Edits to an antibody Fv against a Pseudovibrio DUF7683 protein

The target is a DUF7683 domain-containing protein from unclassified Pseudovibrio: MPRLIRYFDKATEEERGSLFLINPDLKELQTIFAEPETQPMYDCWPIDSEKARLLRKFVSEDFVFDFSRHEYFLEYDTD

The starting Fv, numbered sequentially along each chain, is: VH: EVQLVQSGAEVKKPGASVKVSCKASGYTFTSFAMYWVRQAPGQGLEWIGEIYPKVLITNFNEKFKSRATLTVDTSTSTAYLELSSLRSEDTAVYYCARPRPYGYWGQGTLVTVSS VL: DIQMTQSPSSLSASVGDRVTITCKASQNIYQRLAWFQQKPGKAPKGLIYSAKYLNSGVPSRFSGSGSGTDFTLTISSLQPEDFATYYCQQHEWPSSTFGQGTKVEIK

Predicted structure:
Amino acid sequence: MPRLIRYFDKATEEERGSLFLINPDLKELQTIFAEPETQPMYDCWPIDSEKARLLRKFVSEDFVFDFSRHEYFLEYDTD
Amino acid sequence: EVQLVQSGAEVKKPGASVKVSCKASGYTFTSFAMYWVRQAPGQGLEWIGEIYPKVLITNFNEKFKSRATLTVDTSTSTAYLELSSLRSEDTAVYYCARPRPYGYWGQGTLVTVSS
Amino acid sequence: DIQMTQSPSSLSASVGDRVTITCKASQNIYQRLAWFQQKPGKAPKGLIYSAKYLNSGVPSRFSGSGSGTDFTLTISSLQPEDFATYYCQQHEWPSSTFGQGTKVEIK
Repeated sequence: MPRLIRYFDKATEEERGSLFLINPDLKELQTIFAEPETQPMYDCWPIDSEKARLLRKFVSEDFVFDFSRHEYFLEYDTD
Repeated sequence: EVQLVQSGAEVKKPGASVKVSCKASGYTFTSFAMYWVRQAPGQGLEWIGEIYPKVLITNFNEKFKSRATLTVDTSTSTAYLELSSLRSEDTAVYYCARPRPYGYWGQGTLVTVSS
Repeated sequence: DIQMTQSPSSLSASVGDRVTITCKASQNIYQRLAWFQQKPGKAPKGLIYSAKYLNSGVPSRFSGSGSGTDFTLTISSLQPEDFATYYCQQHEWPSSTFGQGTKVEIK
């Protein structure tokens, strides 16, 4: 299931990069983002520091969130 | 920089169809949903529908579902709205928008429907 | 469809005033609400996404709050460039709805 985090420069809104989630589960994502089971989550969802903590198990250990420089969104990508 | 550039104004007769284009640049076109919104003279914003270009999923306001078609051409990074069976109350400015993240909008396309 | 009702429909205020605009959803939309600003003859401009997060470049005098059904846009100290119409928008898959708008006029 191709879920990813895409991040943008906070000042310019330019896309800076993305990373695929490791073994994401839609039901867990729905719980983290307080979405009902009927929400397939094809849109983008902002990730604040609390959501980043809850998503940690799906994110590479080496990846570091920097909310002072970037804004982060959960996204769906079929490719 | 993100830009959405729409096709020019149209004048149509009742019963005709119109096709409005929206060319995107400055971002990965297929990664983000595209909205279509209209605004009749002196009125508020009315959501028509959306398309997710990578998966080709569309959602519509029920009011427009039978008359509106949303398509994309990913090779030109262009979205299209086609509205059929036009009536005078369809006279409006039609906008494309990449609503998330950050809410980028096209400049609008005036469609005038008069007999 | 989810209805979005904005209050007030219009208001007059002076530069420096605190302005509050509300938006009420007909059902729970969690925080799936955005605010837009539109000036005459111009396309709308995004202000706030997910109820409370400011878009880049939006002045800090703008703030958003709320969740569930009741949402508020606040301008803490109104400036001359803030005279515009403001719209809320919900996006609960698979639909979206705009509020009817709130026109903010200079006194």

All structures and binding changes here are computed by a model, not measured.

Q: How does the starting design respond to P to M at position 101 of VH and S to K at position 56 of VL?

A: The pair is predicted to weaken binding, so the start remains the incumbent. Neither design is placed reliably on the target, so contacts cannot explain why.

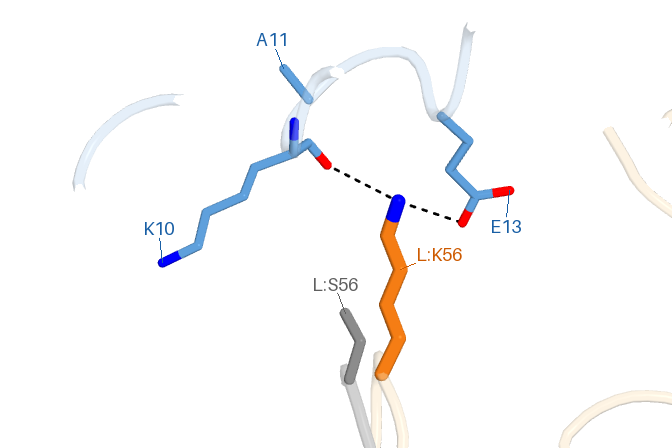
S to K at VL position 56 near target K10, A11 and E13, with the old binder overlaid on the new pose, the old side chain gray, the new orange and the target's residues blue. Dashes in these pictures mark polar contacts in a single prediction; some don't hold up in repeat predictions, and the text doesn't count them.

Q: What about S to M at VH position 31 with Y to F at VL position 30?

A: Predicted binding weakens, and both edits are dropped. The pose is still too uncertain to interpret.

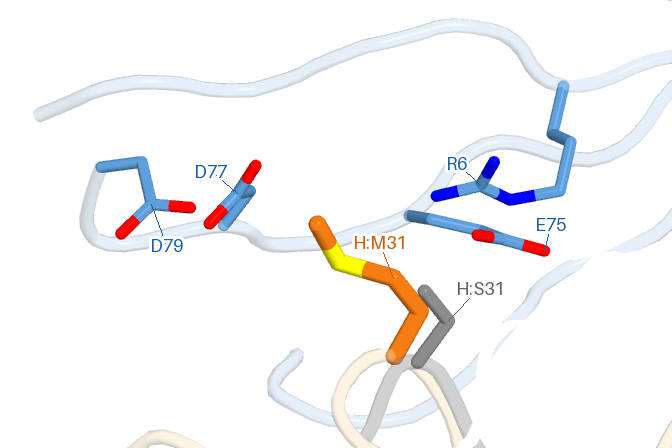
S to M at VH position 31, with target R6, E75, D77 and D79.

Q: What follows from Y to M at position 30 and Y to F at position 53, both in VL?

A: Binding is predicted to stay about the same, and the incumbent stands. A credible pose appears, with VL M30 against target A34, but VL F53 finds no consistent partner.

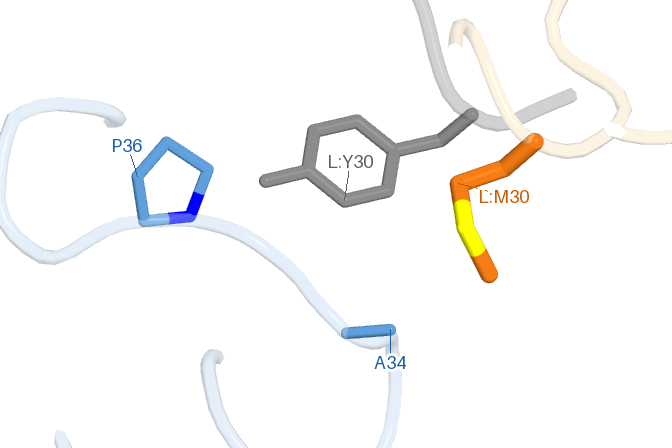
Y to M at VL position 30, with target A34 and P36.

Q: How does P to Y at VH position 101 fare with S to A at VL position 56?

A: This variant is predicted to weaken binding and is set aside. There is no dependable pose to suggest a cause.

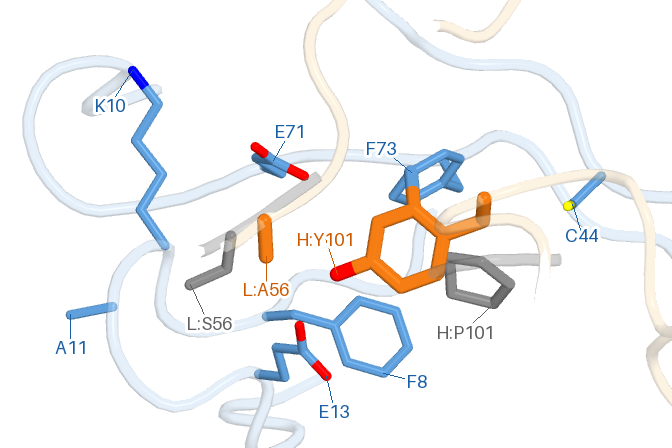
P to Y at VH position 101 and S to A at VL position 56, with target F8, E13, C44 and F73.

Q: What do S to A at position 31 and Y to F at position 52 do in VH?

A: They are predicted to strengthen binding, and the variant becomes the incumbent. In a now credible pose, VH A31 rests against target D77, and VH F52 against target Y42 and D43. The phenyl ring plausibly suits its aromatic neighbour, though either edit could be responsible.

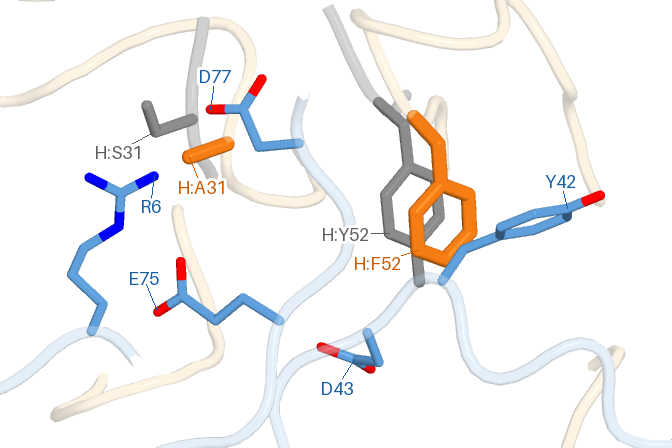
S to A at position 31 and Y to F at position 52 of VH, with target Y42, D43 and D77.

Q: What is the effect of F to Y at VH position 32?

A: Predicted binding strengthens, and the edit is kept. VH F32 lies against target F8 and E75, whereas VH Y32 contacts C44 and E75 and hydrogen bonds to R6 and E75. The added hydroxyl probably helps by engaging these charged side chains.

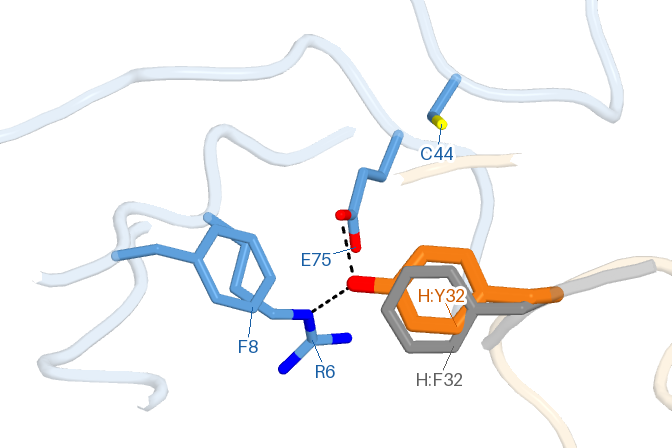
F to Y at VH position 32, with target R6, F8, C44 and E75.

Q: What happens with P to R at VH position 101 and L to M at VL position 54?

A: They are predicted to weaken binding sharply and are discarded. VH R101 keeps proline's contacts with target F8 and F73 but loses C44, and VL M54 loses a marginal touch on target E71. Despite gains elsewhere, VH Y102 leaves target F8 and F73, and VH Y32 loses its bond to target R6, suggesting that replacing the compact proline disturbs its neighbours.

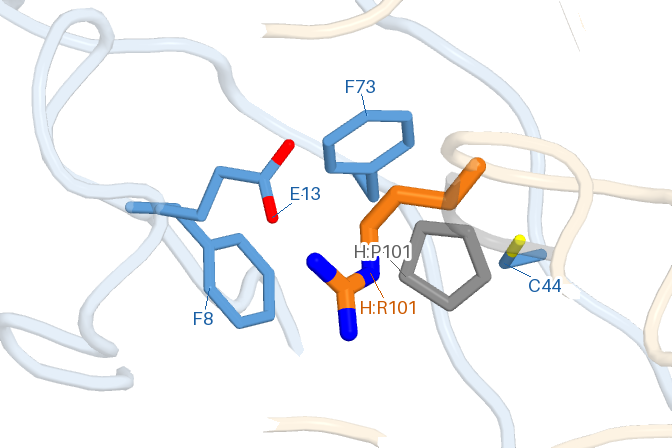
P to R at VH position 101, with target F8, C44 and F73.

Q: How do A to Y at VH position 31 and E to L at VL position 92 affect binding?

A: Together they are predicted to strengthen it, giving a new incumbent. Glancing contacts become real packing, VH Y31 on target R6 and VL L92 on target P36. A ring suits arginine and leucine suits nonpolar proline, so both may contribute. VL R32 also moves its salt bridge from target E35 to D43.

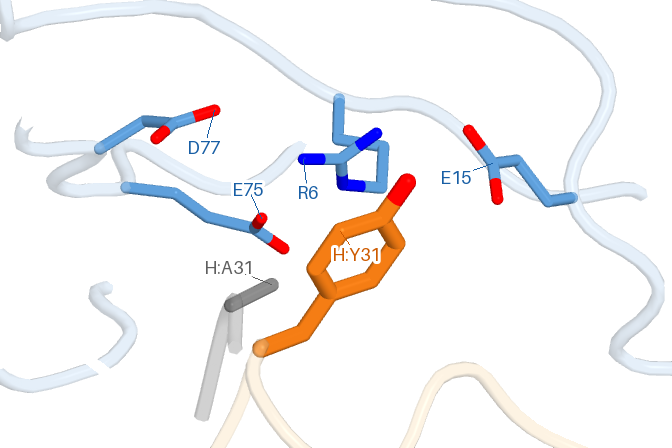
A to Y at VH position 31, with target R6, E15, E75 and D77.

Q: What comes of Y to N at VH position 31 plus S to D at VL position 56?

A: Binding is predicted to weaken greatly, so neither is kept. VH N31 only grazes target R6, while VL D56 replaces a hydrogen bond to target E13 with a nearby like charge. Lost packing and repulsion are both plausible causes.

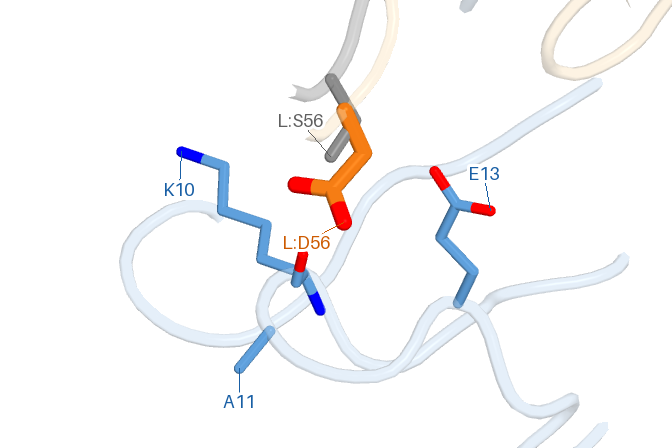
S to D at VL position 56, with target K10, A11 and E13.

Q: What about Y to K at position 30 and R to L at position 32 in VL?

A: Predicted binding is essentially unchanged, and the incumbent stays. Packing against target E35, P36 and W45 fades, and VL R32's salt bridge to target D43 disappears. New contacts from VH R100 to target C44, including a backbone hydrogen bond, may compensate.

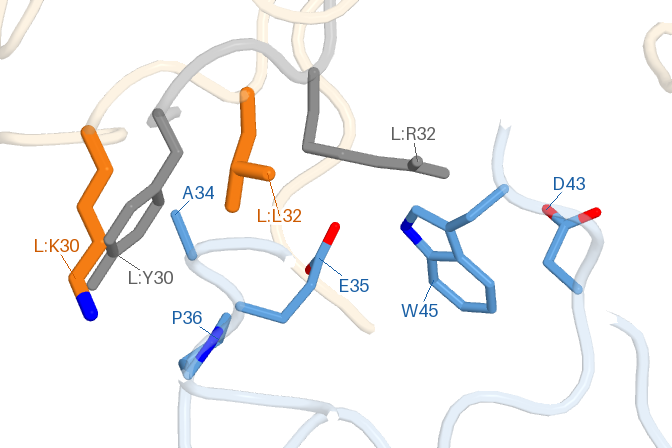
Y to K at position 30 and R to L at position 32 of VL, with target E35, P36, D43 and W45.

Q: How does VH respond to F to W at position 52 and P to H at position 101?

A: The variant is predicted to weaken binding and is dropped. VH W52 still meets target Y42 and D43, and VH H101 still meets target F8, C44 and F73. VH Y102 loses target F8, but the contacts otherwise explain little.

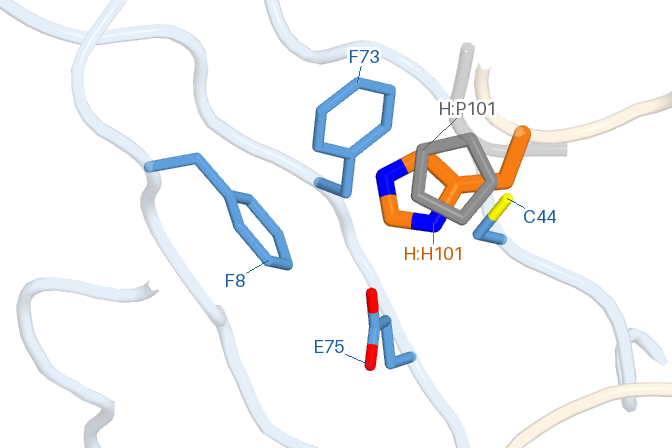
P to H at VH position 101, with target F8, C44 and F73.

Q: What results from V to L at position 55 and Y to R at position 102 in VH?

A: Binding is predicted to strengthen, and both edits carry forward. The longer VH L55 reaches target Y42 as well as Y76. VH R102 trades tyrosine's packing on target F8 and F73 and hydrogen bond to E71 for salt bridges with E13 and E71. Added nonpolar contact and complementary charge may both help. VH Y31 also gains a hydrogen bond to target E15.

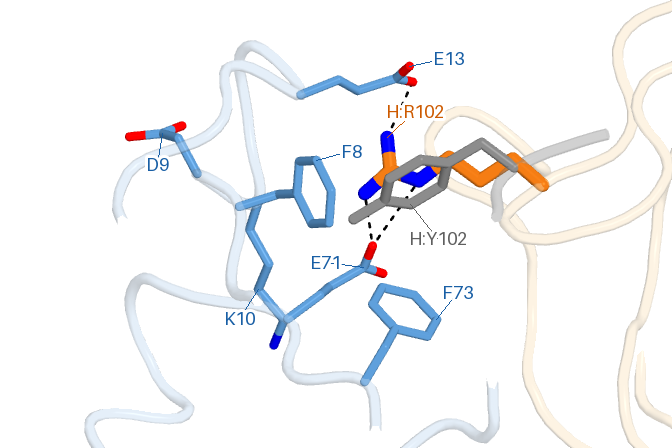
Y to R at VH position 102, with target F8, E13, E71 and F73.

Q: What do A to F at VH position 33 and Q to N at VL position 31 do?

A: They are predicted to weaken binding substantially and are rejected. Unlike alanine, VH F33 reaches target Y42 and D43, perhaps crowding them. The shorter VL N31 loses glutamine's hydrogen bonds to target E35 and the backbone of target F33.

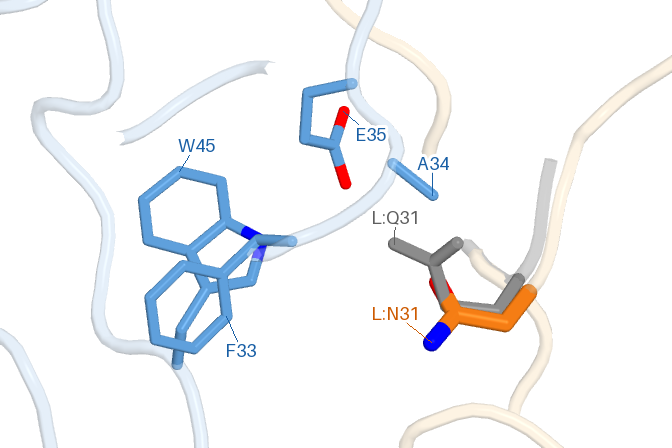
Q to N at VL position 31, with target F33, E35 and W45.

Q: What if A to F at position 33 comes with P to I at position 99, both in VH?

A: Predicted binding weakens steeply, and the incumbent holds. VH F33 again meets target Y42 and D43, while neither residue at VH position 99 makes steady target contact. Both VH F33 variants lose the bond from VH Y31 to target E15, which casts suspicion on the bulky ring without isolating it.

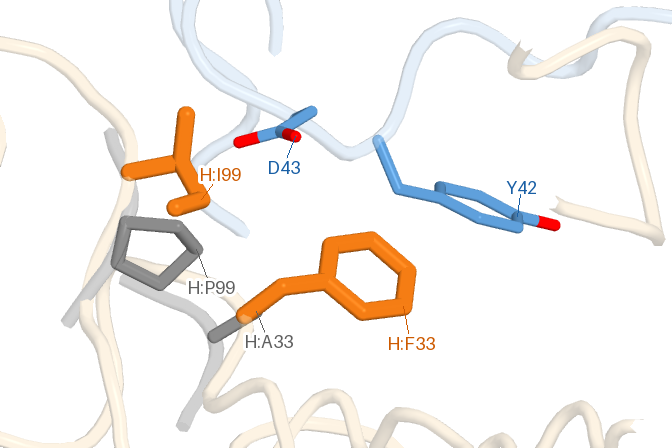
A to F at position 33 and P to I at position 99 of VH, with target Y42 and D43.

Q: How do K to N at position 54 and Y to W at position 104 fare in VH?

A: The pair is predicted to weaken binding and is not kept. VH K54's salt bridge to target D77 and VH Y104's hydrogen bond to target E13 both give way to faint contacts. Either acid may be missing its partner.

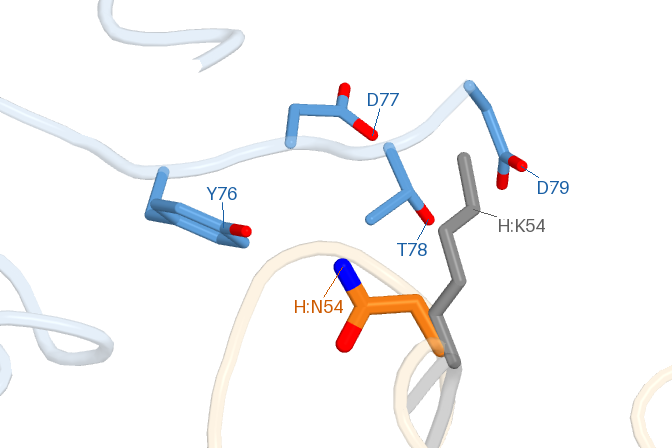
K to N at VH position 54, with target Y76, D77 and T78.

Q: What follows from Y to S at VH position 31 and Q to S at VL position 31?

A: Binding is predicted to weaken, leaving the incumbent in place. VH S31 loses the packing and hydrogen bonds with target R6 and E15, and VL S31 loses the bonds to target F33 and E35. Serine seems too short at both sites.

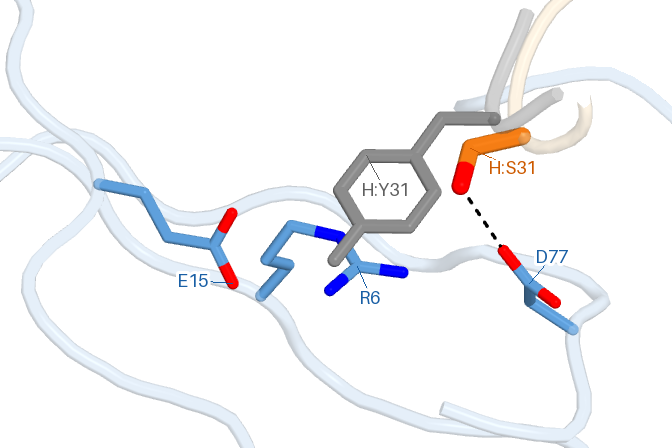
Y to S at VH position 31, with target R6, E15 and D77.

Q: What happens with R to M at VH position 102 and Q to D at VL position 31?

A: The edits are predicted to weaken binding severely and are dropped. VH M102 lies against target F8, E13 and F73 but cannot keep the salt bridges to E13 and E71. VL D31 loses glutamine's hydrogen bonds and puts negative charge beside target E35. Both probably suit this acidic surface poorly.

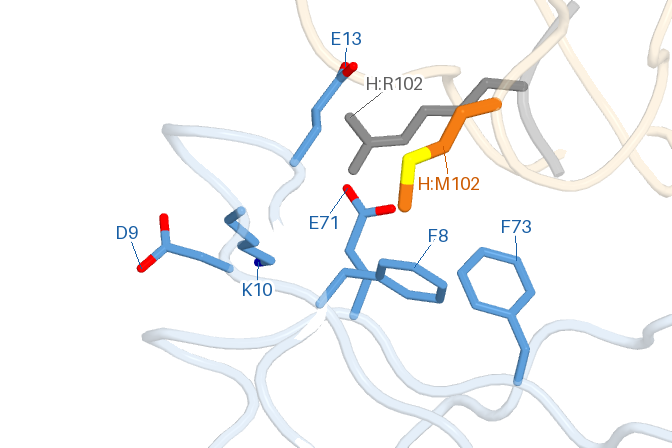
R to M at VH position 102, with target F8, E13, E71 and F73.

The best design overall carries VH Y31, Y32, F52, L55 and R102 with VL L92, and is predicted to bind far more strongly than the start: VH: EVQLVQSGAEVKKPGASVKVSCKASGYTFTYYAMYWVRQAPGQGLEWIGEIFPKLLITNFNEKFKSRATLTVDTSTSTAYLELSSLRSEDTAVYYCARPRPRGYWGQGTLVTVSS VL: DIQMTQSPSSLSASVGDRVTITCKASQNIYQRLAWFQQKPGKAPKGLIYSAKYLNSGVPSRFSGSGSGTDFTLTISSLQPEDFATYYCQQHLWPSSTFGQGTKVEIK

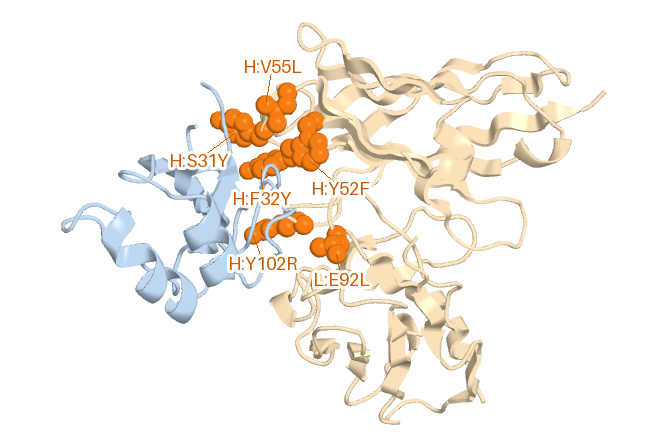
The final complex, with the target pale blue, the binder pale orange and side chains that differ from the start as orange spheres.

Against this target, the predictions favor positive charges and hydrogen bond donors facing its acids: VH R102 at E13 and E71, VH Y104 at E13, VH K54 at D77, VH R100 at D43 and VL Q31 at E35. They favor tyrosines at VH positions 31 and 32, reaching target R6, E15 and E75, though only the edit at 32 is tested alone. Nonpolar packing completes the interface, with VH F52 and L55 on target Y42, VH P101 on target C44 and F73, and VL L92 on target P36.

VL positions 30 and 32 appear more tolerant. On the evidence of paired edits, the predictions disfavor replacing VH P101, adding bulk at VH position 33, shortening VH Y31 or VL Q31, and placing an acid beside target E13 or E35.